# Designing a minibinder against a bacterial DUF2203 family protein

Target, a DUF2203 family protein (the sequence may be one domain of it): MARGACMSDERTMETTPTRRRLFSLDEANALVPRVGRLVTRLQRTAAQLAQVQANLQNPGASPVADPDGSEANLHGKRLFHLMNDADHFIEIIQAAFDELQALGCELKDVPMGLVDFRSLRDGQEIYLCWKAGETRITHWHTLESGFAGRQAL

Starting binder, 90 residues: PRDPLEYLVKLMLTVLERILDFLFGRDDDDDEEQDRALAELRRRFYARLARRAGDDDDVDAALARMDELFDRWDAIRRKKRERMAEADRQ

This is the structural model for those sequences.
Amino acid sequence: MARGACMSDERTMETTPTRRRLFSLDEANALVPRVGRLVTRLQRTAAQLAQVQANLQNPGASPVADPDGSEANLHGKRLFHLMNDADHFIEIIQAAFDELQALGCELKDVPMGLVDFRSLRDGQEIYLCWKAGETRITHWHTLESGFAGRQAL
Amino acid sequence: PRDPLEYLVKLMLTVLERILDFLFGRDDDDDEEQDRALAELRRRFYARLARRAGDDDDVDAALARMDELFDRWDAIRRKKRERMAEADRQ
């Protein structure tokens, strides 16, 4: 029975999984402001979560010092807040990933903020390549070459 | 380096492991607020991964690892409840 093998979700996949959105340069550039805001939020939230992770490793040894002065009280208050913060930041990160996926672009690197838009150039599939901080897409690369091989448009 | 799902899975596991490592070392404290926060985080972490259960090896491995971590936590909490129940009977 094929249903019991792997596809038990009656809603099925939410989209046609084999279709790839292809962007013209103009279509991708129209999304750059929105993608830029998402990537900025993602990067900022990832940095905040990294700080939470560091604090979780040493909840009582903060260099800023315990504001309460009570070791037991600090550990309890900090852990509760750290757990809530981590959960909140992970939700924001997941929502940013989901929105980027729904737009059809491909996040390739969080620290550099690299986002690729699948496109066509002379009948060949390529990536229009955007990096955080760029106000418009100005480069492309082959599917194989990645960011390191990006070329000016 | 990694697709967004792999990135998210690693973040969630790292956070969870650090939280539970701290809590494993503090079994002499009873904090209902912390327990409630952990229970909510547990529920939300499983919910976040449930959409992809069975569809992605990284997700399936993460769910298995979370099961191991929470089984250990549940055992520790059960043992603590047994100690407190025994003390109350004294």
């Amino acid at each position: 029975m094929a249903r019991g093998a792997c596809m038990s979700d009656e809603r099925t996949m939410e989209t046609t999984p084999t279709r790839r959105r292809l962007f013209s340069l103009d279509e991708a550039n129209a999304l750059v402001p929105r993608v830029g805001r998402l990537v900025t939020r993602l990067q900022r939230t990832a940095a905040q979560l990294a700080q939470v992770q560091a604090n979780l490793q040493n909840p009582g040894a903060s260099p800023v010092a315990d504001p309460d002065g009570s070791e037991a009280n600090l550990h309890g208050k900090r852990l509760f807040h750290l757990m809530n913060d981590a959960d909140h930041f992970i939700e924001i990160i997941q929502a940013a990933f989901d929105e980027l996926q729904a737009l059809g672009c491909e996040l390739k690197d969080v620290p550099m903020g690299l986002v690729d838009f699948r496109s066509l150039r002379d009948g060949q599939e390529i990536y229009l390549c955007w990096k955080a901080g760029e106000t418009r897409i100005t480069h492309w690369h082959t599917l194989e070459s990645g960011f390191a091989g990006r070329q000016a448009l | 380096p990694r697709d967004p799902l792999e990135y998210l899975v690693k973040l969630m596991l790292t956070v969870l492991e650090r939280i539970l490592d701290f809590l494993f070392g503090r079994d002499d404290d009873d904090d209902e607020e912390q327990d409630r926060a952990l229970a909510e985080l547990r529920r939300r972490f499983y919910a976040r991964l449930a959409r992809r259960a069975g569809d992605d090896d990284d997700v399936d491995a993460a769910l298995a690892r979370m099961d191991e971590l929470f089984d250990r936590w549940d055992a520790i909490r059960r043992k603590k409840r047994e100690r407190m129940a025994e003390a109350d009977r004294q």

Every structure, contact and binding effect on this page was computed, and none has been measured.

## 1. Trial 1: E33L + R48Y

Both substitutions are on the binder's second helix. Together they are predicted to bind more tightly than the starting design, by a plain margin. Glu33 rests on the target's Phe80. Leu33 keeps that contact and adds Gly76 and Leu79. Arg48 forms a salt bridge with the target's Asp87, hydrogen-bonds to that residue's backbone, and touches Ile90, Glu91 and Gln94. Tyr48 gives up the salt bridge but still hydrogen-bonds to Asp87 and packs on Ile90, while its backbone hydrogen-bonds to Gln94.

A likely reason is that leucine suits the greasy Leu79 and Phe80 better than a charged glutamate does. The binder also shifts in its modelled pose, bringing Pro1 and Arg2 against the target's Asp109, so the gain can't be assigned to either substitution. Both are carried forward, and this design becomes the baseline.

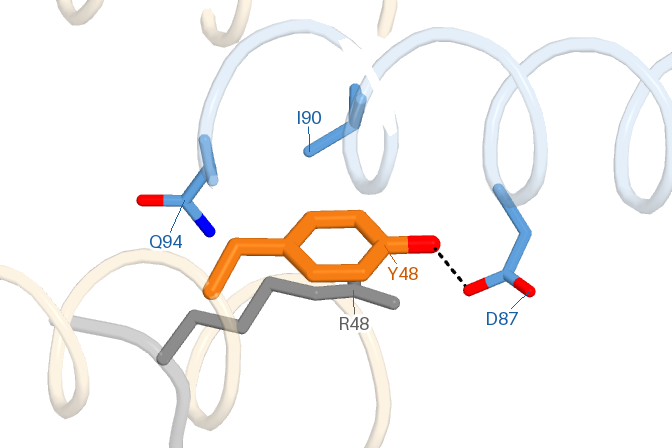
Close-up of R48Y, with the old side chain in gray, the new one in orange and the target's Asp87, Ile90 and Gln94 in blue; the old binder is laid onto the new pose. These views use one predicted model apiece and draw its polar contacts as dashes; only those that persist from model to model count as bonds in the text.

## 2. Trial 2: Y7D + R18L

Both positions are on the first helix. The predicted effect is strongly negative, and the baseline stays. In the baseline, Tyr7 packs on the target's Ala46, Val110 and Pro111, and Asp7 holds none of these contacts. Arg18 only grazes the target's Gln53, whereas Leu18 packs on Gln53, Leu56 and Gln57.

So one position loses its contacts while the other gains some. The loss at position 7 is the likelier cause, since a small, charged aspartate is a poor match for a mostly nonpolar patch. The contacts of Pro1 and Arg2 with Asp109 also disappear.

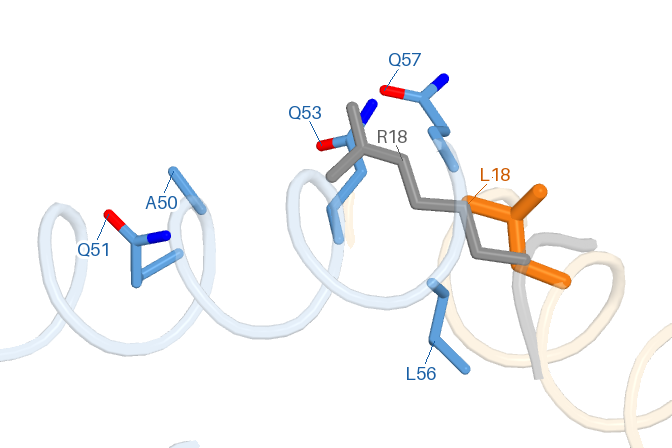
Close-up of R18L, with the target's Ala50, Gln51, Gln53, Leu56 and Gln57.

## 3. Trial 3: P4H + R51L

Pro4 sits near the start of the first helix and Arg51 towards the end of the second. Changing both is predicted to be very damaging, and neither substitution is kept. In the baseline, Pro4 packs on the target's Phe97, Leu107 and Lys108, while Arg51 touches Gln94 and forms a salt bridge with Asp98.

The model doesn't settle on a reliable pose for this variant, so its new contacts can't be read. One thing is certain from chemistry alone: leucine has no charge to pair with Asp98. That may contribute, but the trial doesn't separate it from the change at position 4.

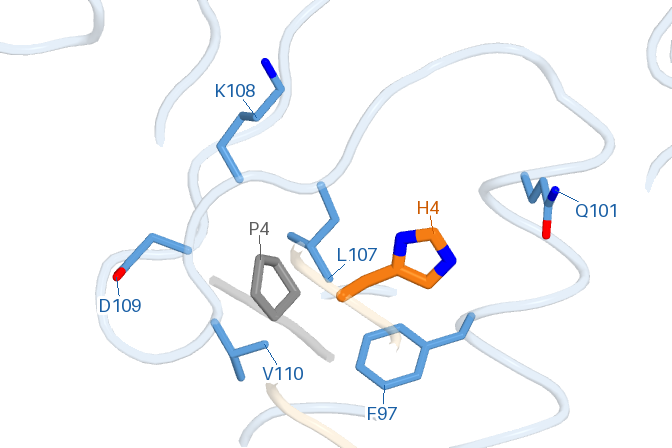
Close-up of P4H, with the target's Phe97, Gln101, Leu107, Lys108, Asp109 and Val110.

## 4. Trial 4: Y7E + D29E

Position 7 is on the first helix, and position 29 is in the loop between the helices. The pair underperforms the baseline in silico by a large margin and is dropped. Glu7 keeps no lasting contact with Ala46, Val110 or Pro111, all of which Tyr7 reaches. In the loop, Glu29 packs on the target's His75, which Asp29 only brushes.

The extra loop contact evidently doesn't compensate. Glutamate is longer than aspartate but equally charged, and the likely problem is again a charge in place of an aromatic ring beside nonpolar residues. As in trial 2, the binder's first two residues lose their hold on Asp109.

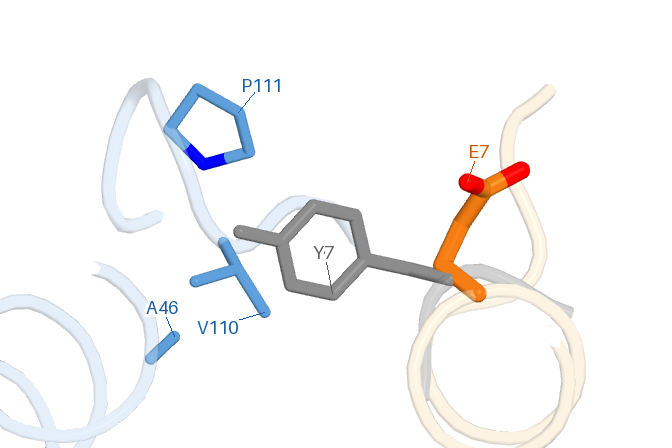
Close-up of Y7E, with the target's Ala46, Val110 and Pro111.

## 5. Trial 5: L8I + L41F

Leu8 is on the first helix and Leu41 in the middle of the second. This combination is predicted to bind far more weakly than the baseline, which stands. Ile8 touches the same target residues as Leu8 does, Ile93 and Phe97. Position 41 changes more: Leu41 packs on Met83, while Phe41 packs on Ala86, Asp87 and Ile90 instead.

The binder shifts in the model, and Phe22 and Arg26 lose their contacts with His75. The bulk of phenylalanine may force that shift, although the trial doesn't isolate it from L8I.

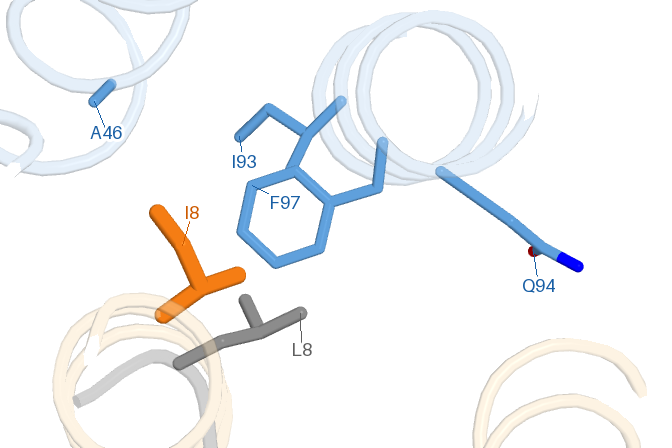
Close-up of L8I, with the target's Ala46, Ile93, Gln94 and Phe97.

## 6. Trial 6: P1K + R51F

Pro1 is in the loop leading into the first helix, and Arg51 is on the second. The two substitutions are predicted to be very harmful together, so the baseline is unchanged. Pro1 packs on the target's Asp109 and Leu114, but Lys1 makes no steady contact. Phe51 still packs on Gln94 but loses the salt bridge that Arg51 makes with Asp98.

Neighbouring Arg52 swaps its hydrogen bond to Gln94 for packing on Phe97. The lost charge pairing at Asp98 is a plausible cause, with the lost contacts at position 1 as another candidate.

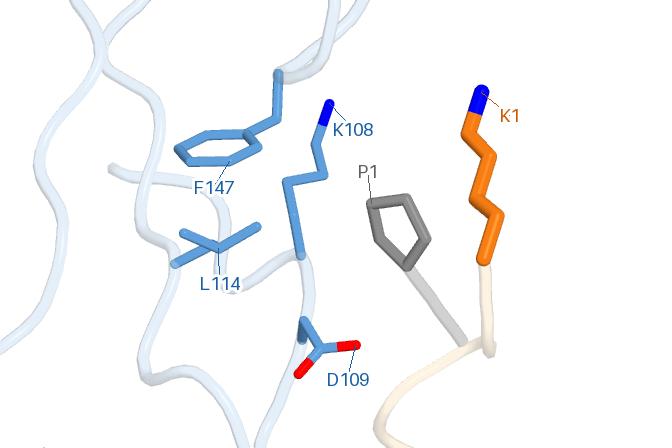
Close-up of P1K, with the target's Lys108, Asp109, Leu114 and Phe147.

## 7. Trial 7: F22Y + Y48W

Phe22 is near the end of the first helix, and Tyr48 is on the second. Against the baseline, the predicted effect is negative and large, and both residues revert. Phe22 packs on the target's His75, Arg78 and Leu79. Tyr22 keeps all three, adds Leu56 and Leu82, and hydrogen-bonds to His75. Trp48 stays on Ile90 and gains contacts with Gln94, including a hydrogen bond, but loses those with Asp87.

On paper the two residues touch more of the target than before. The contacts don't explain the drop.

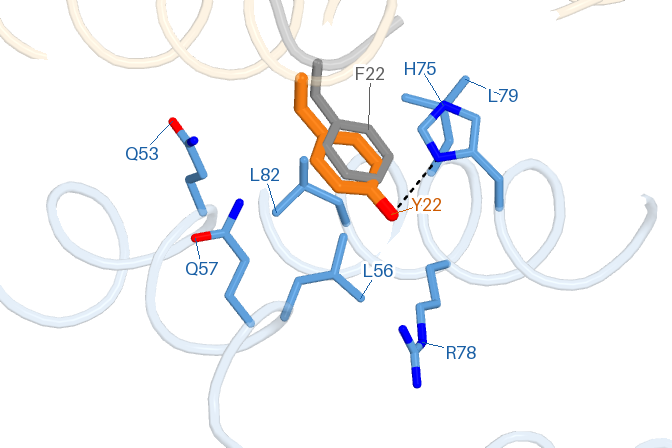
Close-up of F22Y, with the target's Gln53, Leu56, Gln57, His75, Arg78, Leu79 and Leu82.

## 8. Trial 8: P4F + R52L

This trial changes the start of the first helix and the far end of the second. It is predicted to be badly damaging, and the baseline holds. Phe4 gives up Lys108 but keeps Phe97 and Leu107, and it reaches Leu42 and Val110 as well. Arg52, which hydrogen-bonds to Gln94 and forms a salt bridge with Asp98, becomes a leucine that scarcely meets Gln94.

The likelier cause is the loss at position 52, because an uncharged side chain can't pair with Asp98. Still, the pose shifts and the contacts of Pro1 and Arg2 vanish, so P4F isn't cleared.

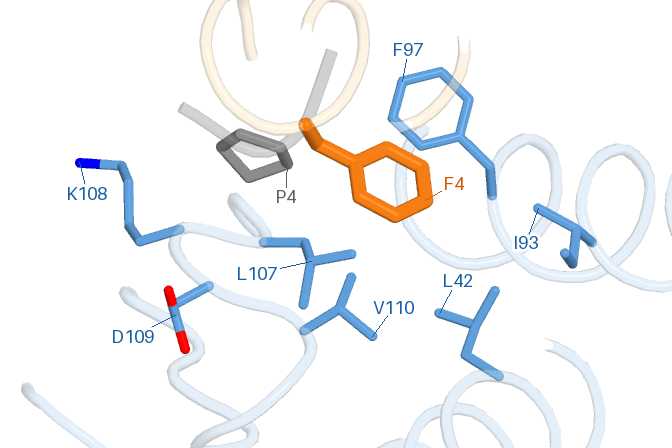
Close-up of P4F, with the target's Leu42, Ile93, Phe97, Leu107, Lys108, Asp109 and Val110.

## 9. Trial 9: D29L + L41M

Here the loop residue Asp29 and the second-helix residue Leu41 both change. The pair is predicted to bind more weakly than the baseline, plainly but not drastically, and isn't adopted. Leu29 packs on His75, a residue Asp29 hardly meets. Met41 keeps Met83 and adds Ala86 and Asp87.

Both new side chains therefore gain contacts. Elsewhere, Pro4 loses Phe97 and Phe22 loses its backbone hydrogen bond to His75, while Leu5 and Leu8 pick up new partners. This mixed picture gives no clear reason for the result.

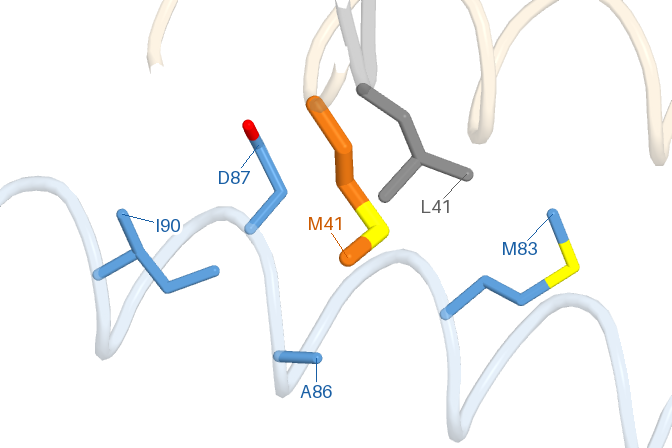
Close-up of L41M, with the target's Met83, Ala86, Asp87 and Ile90; the old binder is laid onto the new pose.

## 10. Trial 10: R2N + Y7A

Arg2 is in the opening loop, and Tyr7 is on the first helix. In silico this variant falls far behind the baseline, which remains in place. Arg2 hydrogen-bonds to the target's Asp109 through its backbone, and Tyr7 packs on Ala46, Val110 and Pro111.

The predicted pose is too uncertain to say what Asn2 and Ala7 touch. Alanine is nonpolar, so charge can't be the objection at position 7 this time. A simpler inference is that it is too small to replace the tyrosine ring, though R2N may also play a part.

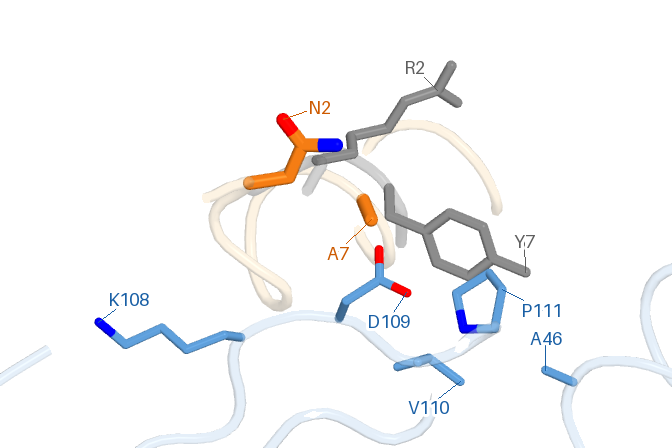
Close-up of Y7A and R2N, with the target's Ala46, Lys108, Asp109, Val110 and Pro111.

## 11. Trial 11: L41Y + F45H

These positions lie one turn apart on the second helix. Replacing both is predicted to be highly damaging, so neither goes forward. Leu41 packs on Met83, and Tyr41 moves to Ile90. Phe45 packs on Ile90; His45 keeps that contact and adds hydrogen bonds to Asp87 and Gln94.

The new polar contacts don't rescue the design. Histidine is more polar than phenylalanine and may suit Ile90 less well, but the whole pose also shifts, and the two substitutions can't be told apart.

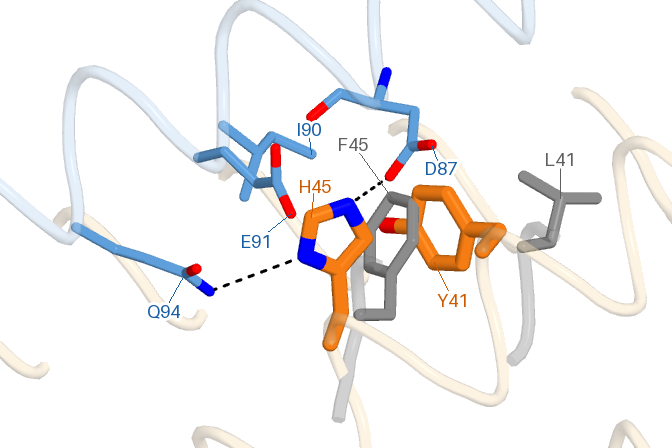
Close-up of F45H and L41Y, with the target's Asp87, Ile90, Glu91 and Gln94; the old binder is laid onto the new pose.

## 12. Trial 12: F22I + Y48R

The second substitution restores the starting design's arginine at position 48. The outcome is predicted to be much weaker binding than the baseline, and both changes are discarded. Arg48 forms salt bridges with Asp87 and Glu91 and packs on Ile90, Glu91 and Gln94. Ile22 touches only Leu56, having lost His75, Arg78 and Leu79.

Added charge pairing evidently isn't enough here. Isoleucine is smaller than phenylalanine and has no aromatic ring, which may account for the lost contacts at position 22, but the share of each substitution is unknown.

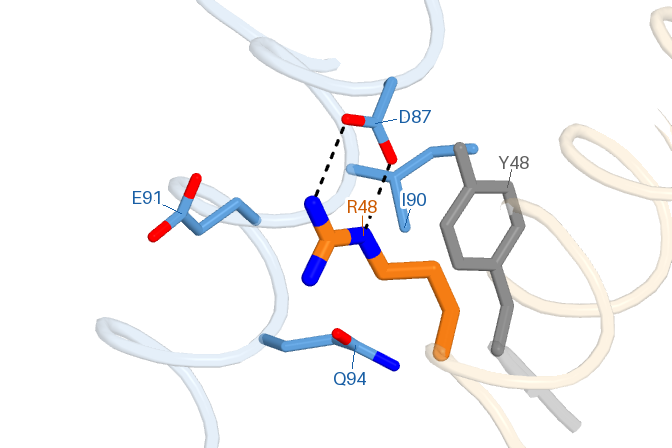
Close-up of Y48R, with the target's Asp87, Ile90, Glu91 and Gln94.

## 13. Trial 13: L8W + R36Y

Leu8 faces the target from the first helix, while Arg36 sits at the edge of the interface on the second. The pair is predicted to be tolerated: it ranks about level with the baseline, which is retained. Trp8 keeps Ile93 and Phe97 and adds Ile90 and Gln94. Tyr36 packs on Phe80, which Arg36 barely reaches.

Against these gains, Pro4 loses Phe97 and Leu11 loses Ala50. Gains and losses may roughly cancel.

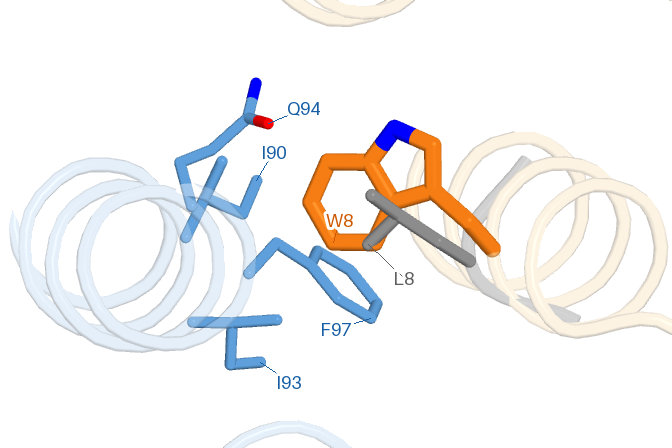
Close-up of L8W, with the target's Ile90, Ile93, Gln94 and Phe97.

## 14. Trial 14: R18T + Y48F

Arg18 is on the first helix and Tyr48 on the second. This pair outperforms the baseline in silico by a plain margin. Thr18 hydrogen-bonds to Gln53 and packs on Leu56, where Arg18 only skims Gln53. Phe48 leaves Asp87 and Ile90 and packs on Gln94 and Phe97.

Phenylalanine lacks tyrosine's polar hydroxyl, which may suit packing against the target's Phe97. The pose shifts too: Leu5 reaches Phe97, and Leu8 reaches Leu42 and Val110. Credit stays shared between the two substitutions. Both are carried forward, and this design is the new baseline.

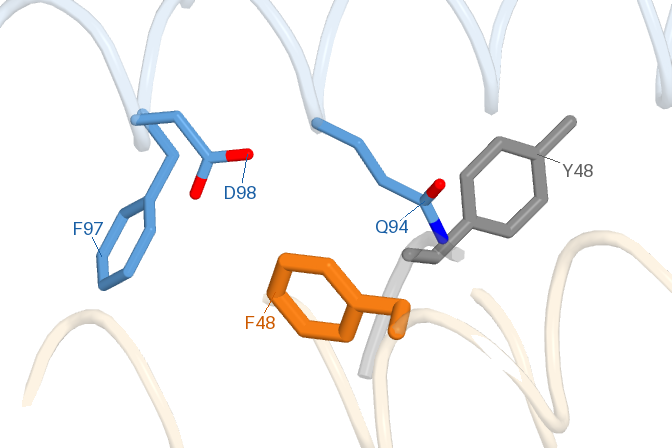
Close-up of Y48F, with the target's Gln94, Phe97 and Asp98; the old binder is laid onto the new pose.

## 15. Trial 15: A37V + L41R

Both substitutions are on the second helix, facing the target's Met83. They are predicted to be harmful, by a plain margin, and the baseline from trial 14 stays. Ala37 packs on Phe80 and Met83, but Val37 makes no steady contact. Leu41 packs on Met83, Ala86 and Asp87. Arg41 keeps only Asp87, now with a salt bridge.

A charged side chain is a poor substitute for leucine beside Met83 and Ala86, which may outweigh the new salt bridge. The lost contacts of Val37 could matter as well.

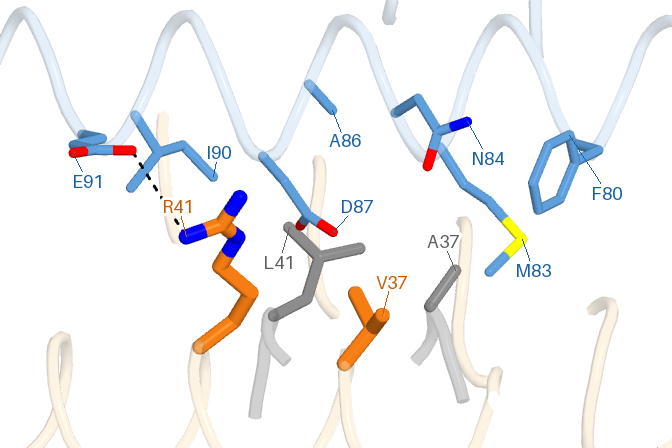
Close-up of L41R and A37V, with the target's Phe80, Met83, Asn84, Ala86, Asp87, Ile90 and Glu91.

## Best design

The best design overall is the one from trial 14. It differs from the start by R18T + E33L + R48F and is predicted to bind far more tightly.

Final sequence: PRDPLEYLVKLMLTVLETILDFLFGRDDDDDELQDRALAELRRRFYAFLARRAGDDDDVDAALARMDELFDRWDAIRRKKRERMAEADRQ

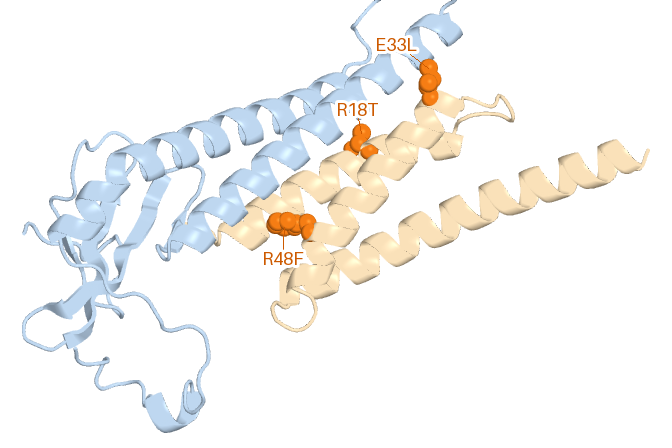
The whole final complex, with the target in pale blue, the binder in pale orange and the side chains that differ from the start as orange spheres.

## What this target wants from a binder

The predictions favor two helices laid against a largely nonpolar surface, with charge pairing at its edges. On the first helix, they favor keeping Tyr7 against Val110 and Pro111: aspartate, glutamate and alanine all do far worse there, each alongside another change. Pro4 and Phe22 are also best left alone, since both replacements tried at each sit in much weaker designs. Position 8 suits a large nonpolar residue, with tryptophan tolerated in its pair. Threonine at 18 belongs to the best design.

On the second helix, Leu33 fits beside Phe80, and Leu41 beats phenylalanine, methionine, tyrosine and arginine, though never in isolation. Position 48 favors a phenylalanine or tyrosine. Tryptophan and a return to arginine both fall in far weaker designs, each paired with a change at Phe22.

Arginines at 51 and 52 are worth keeping near Asp98, because every variant that removes one is predicted to be far worse. Arg44, which pairs with Asp87 and Glu91, is untested.

The main things to avoid are charges in the nonpolar patches and the loss of arginines facing Asp98. Counting contacts is also a weak guide, as trials 7 and 9 show. Because every trial changes two residues, these remain leanings for single positions.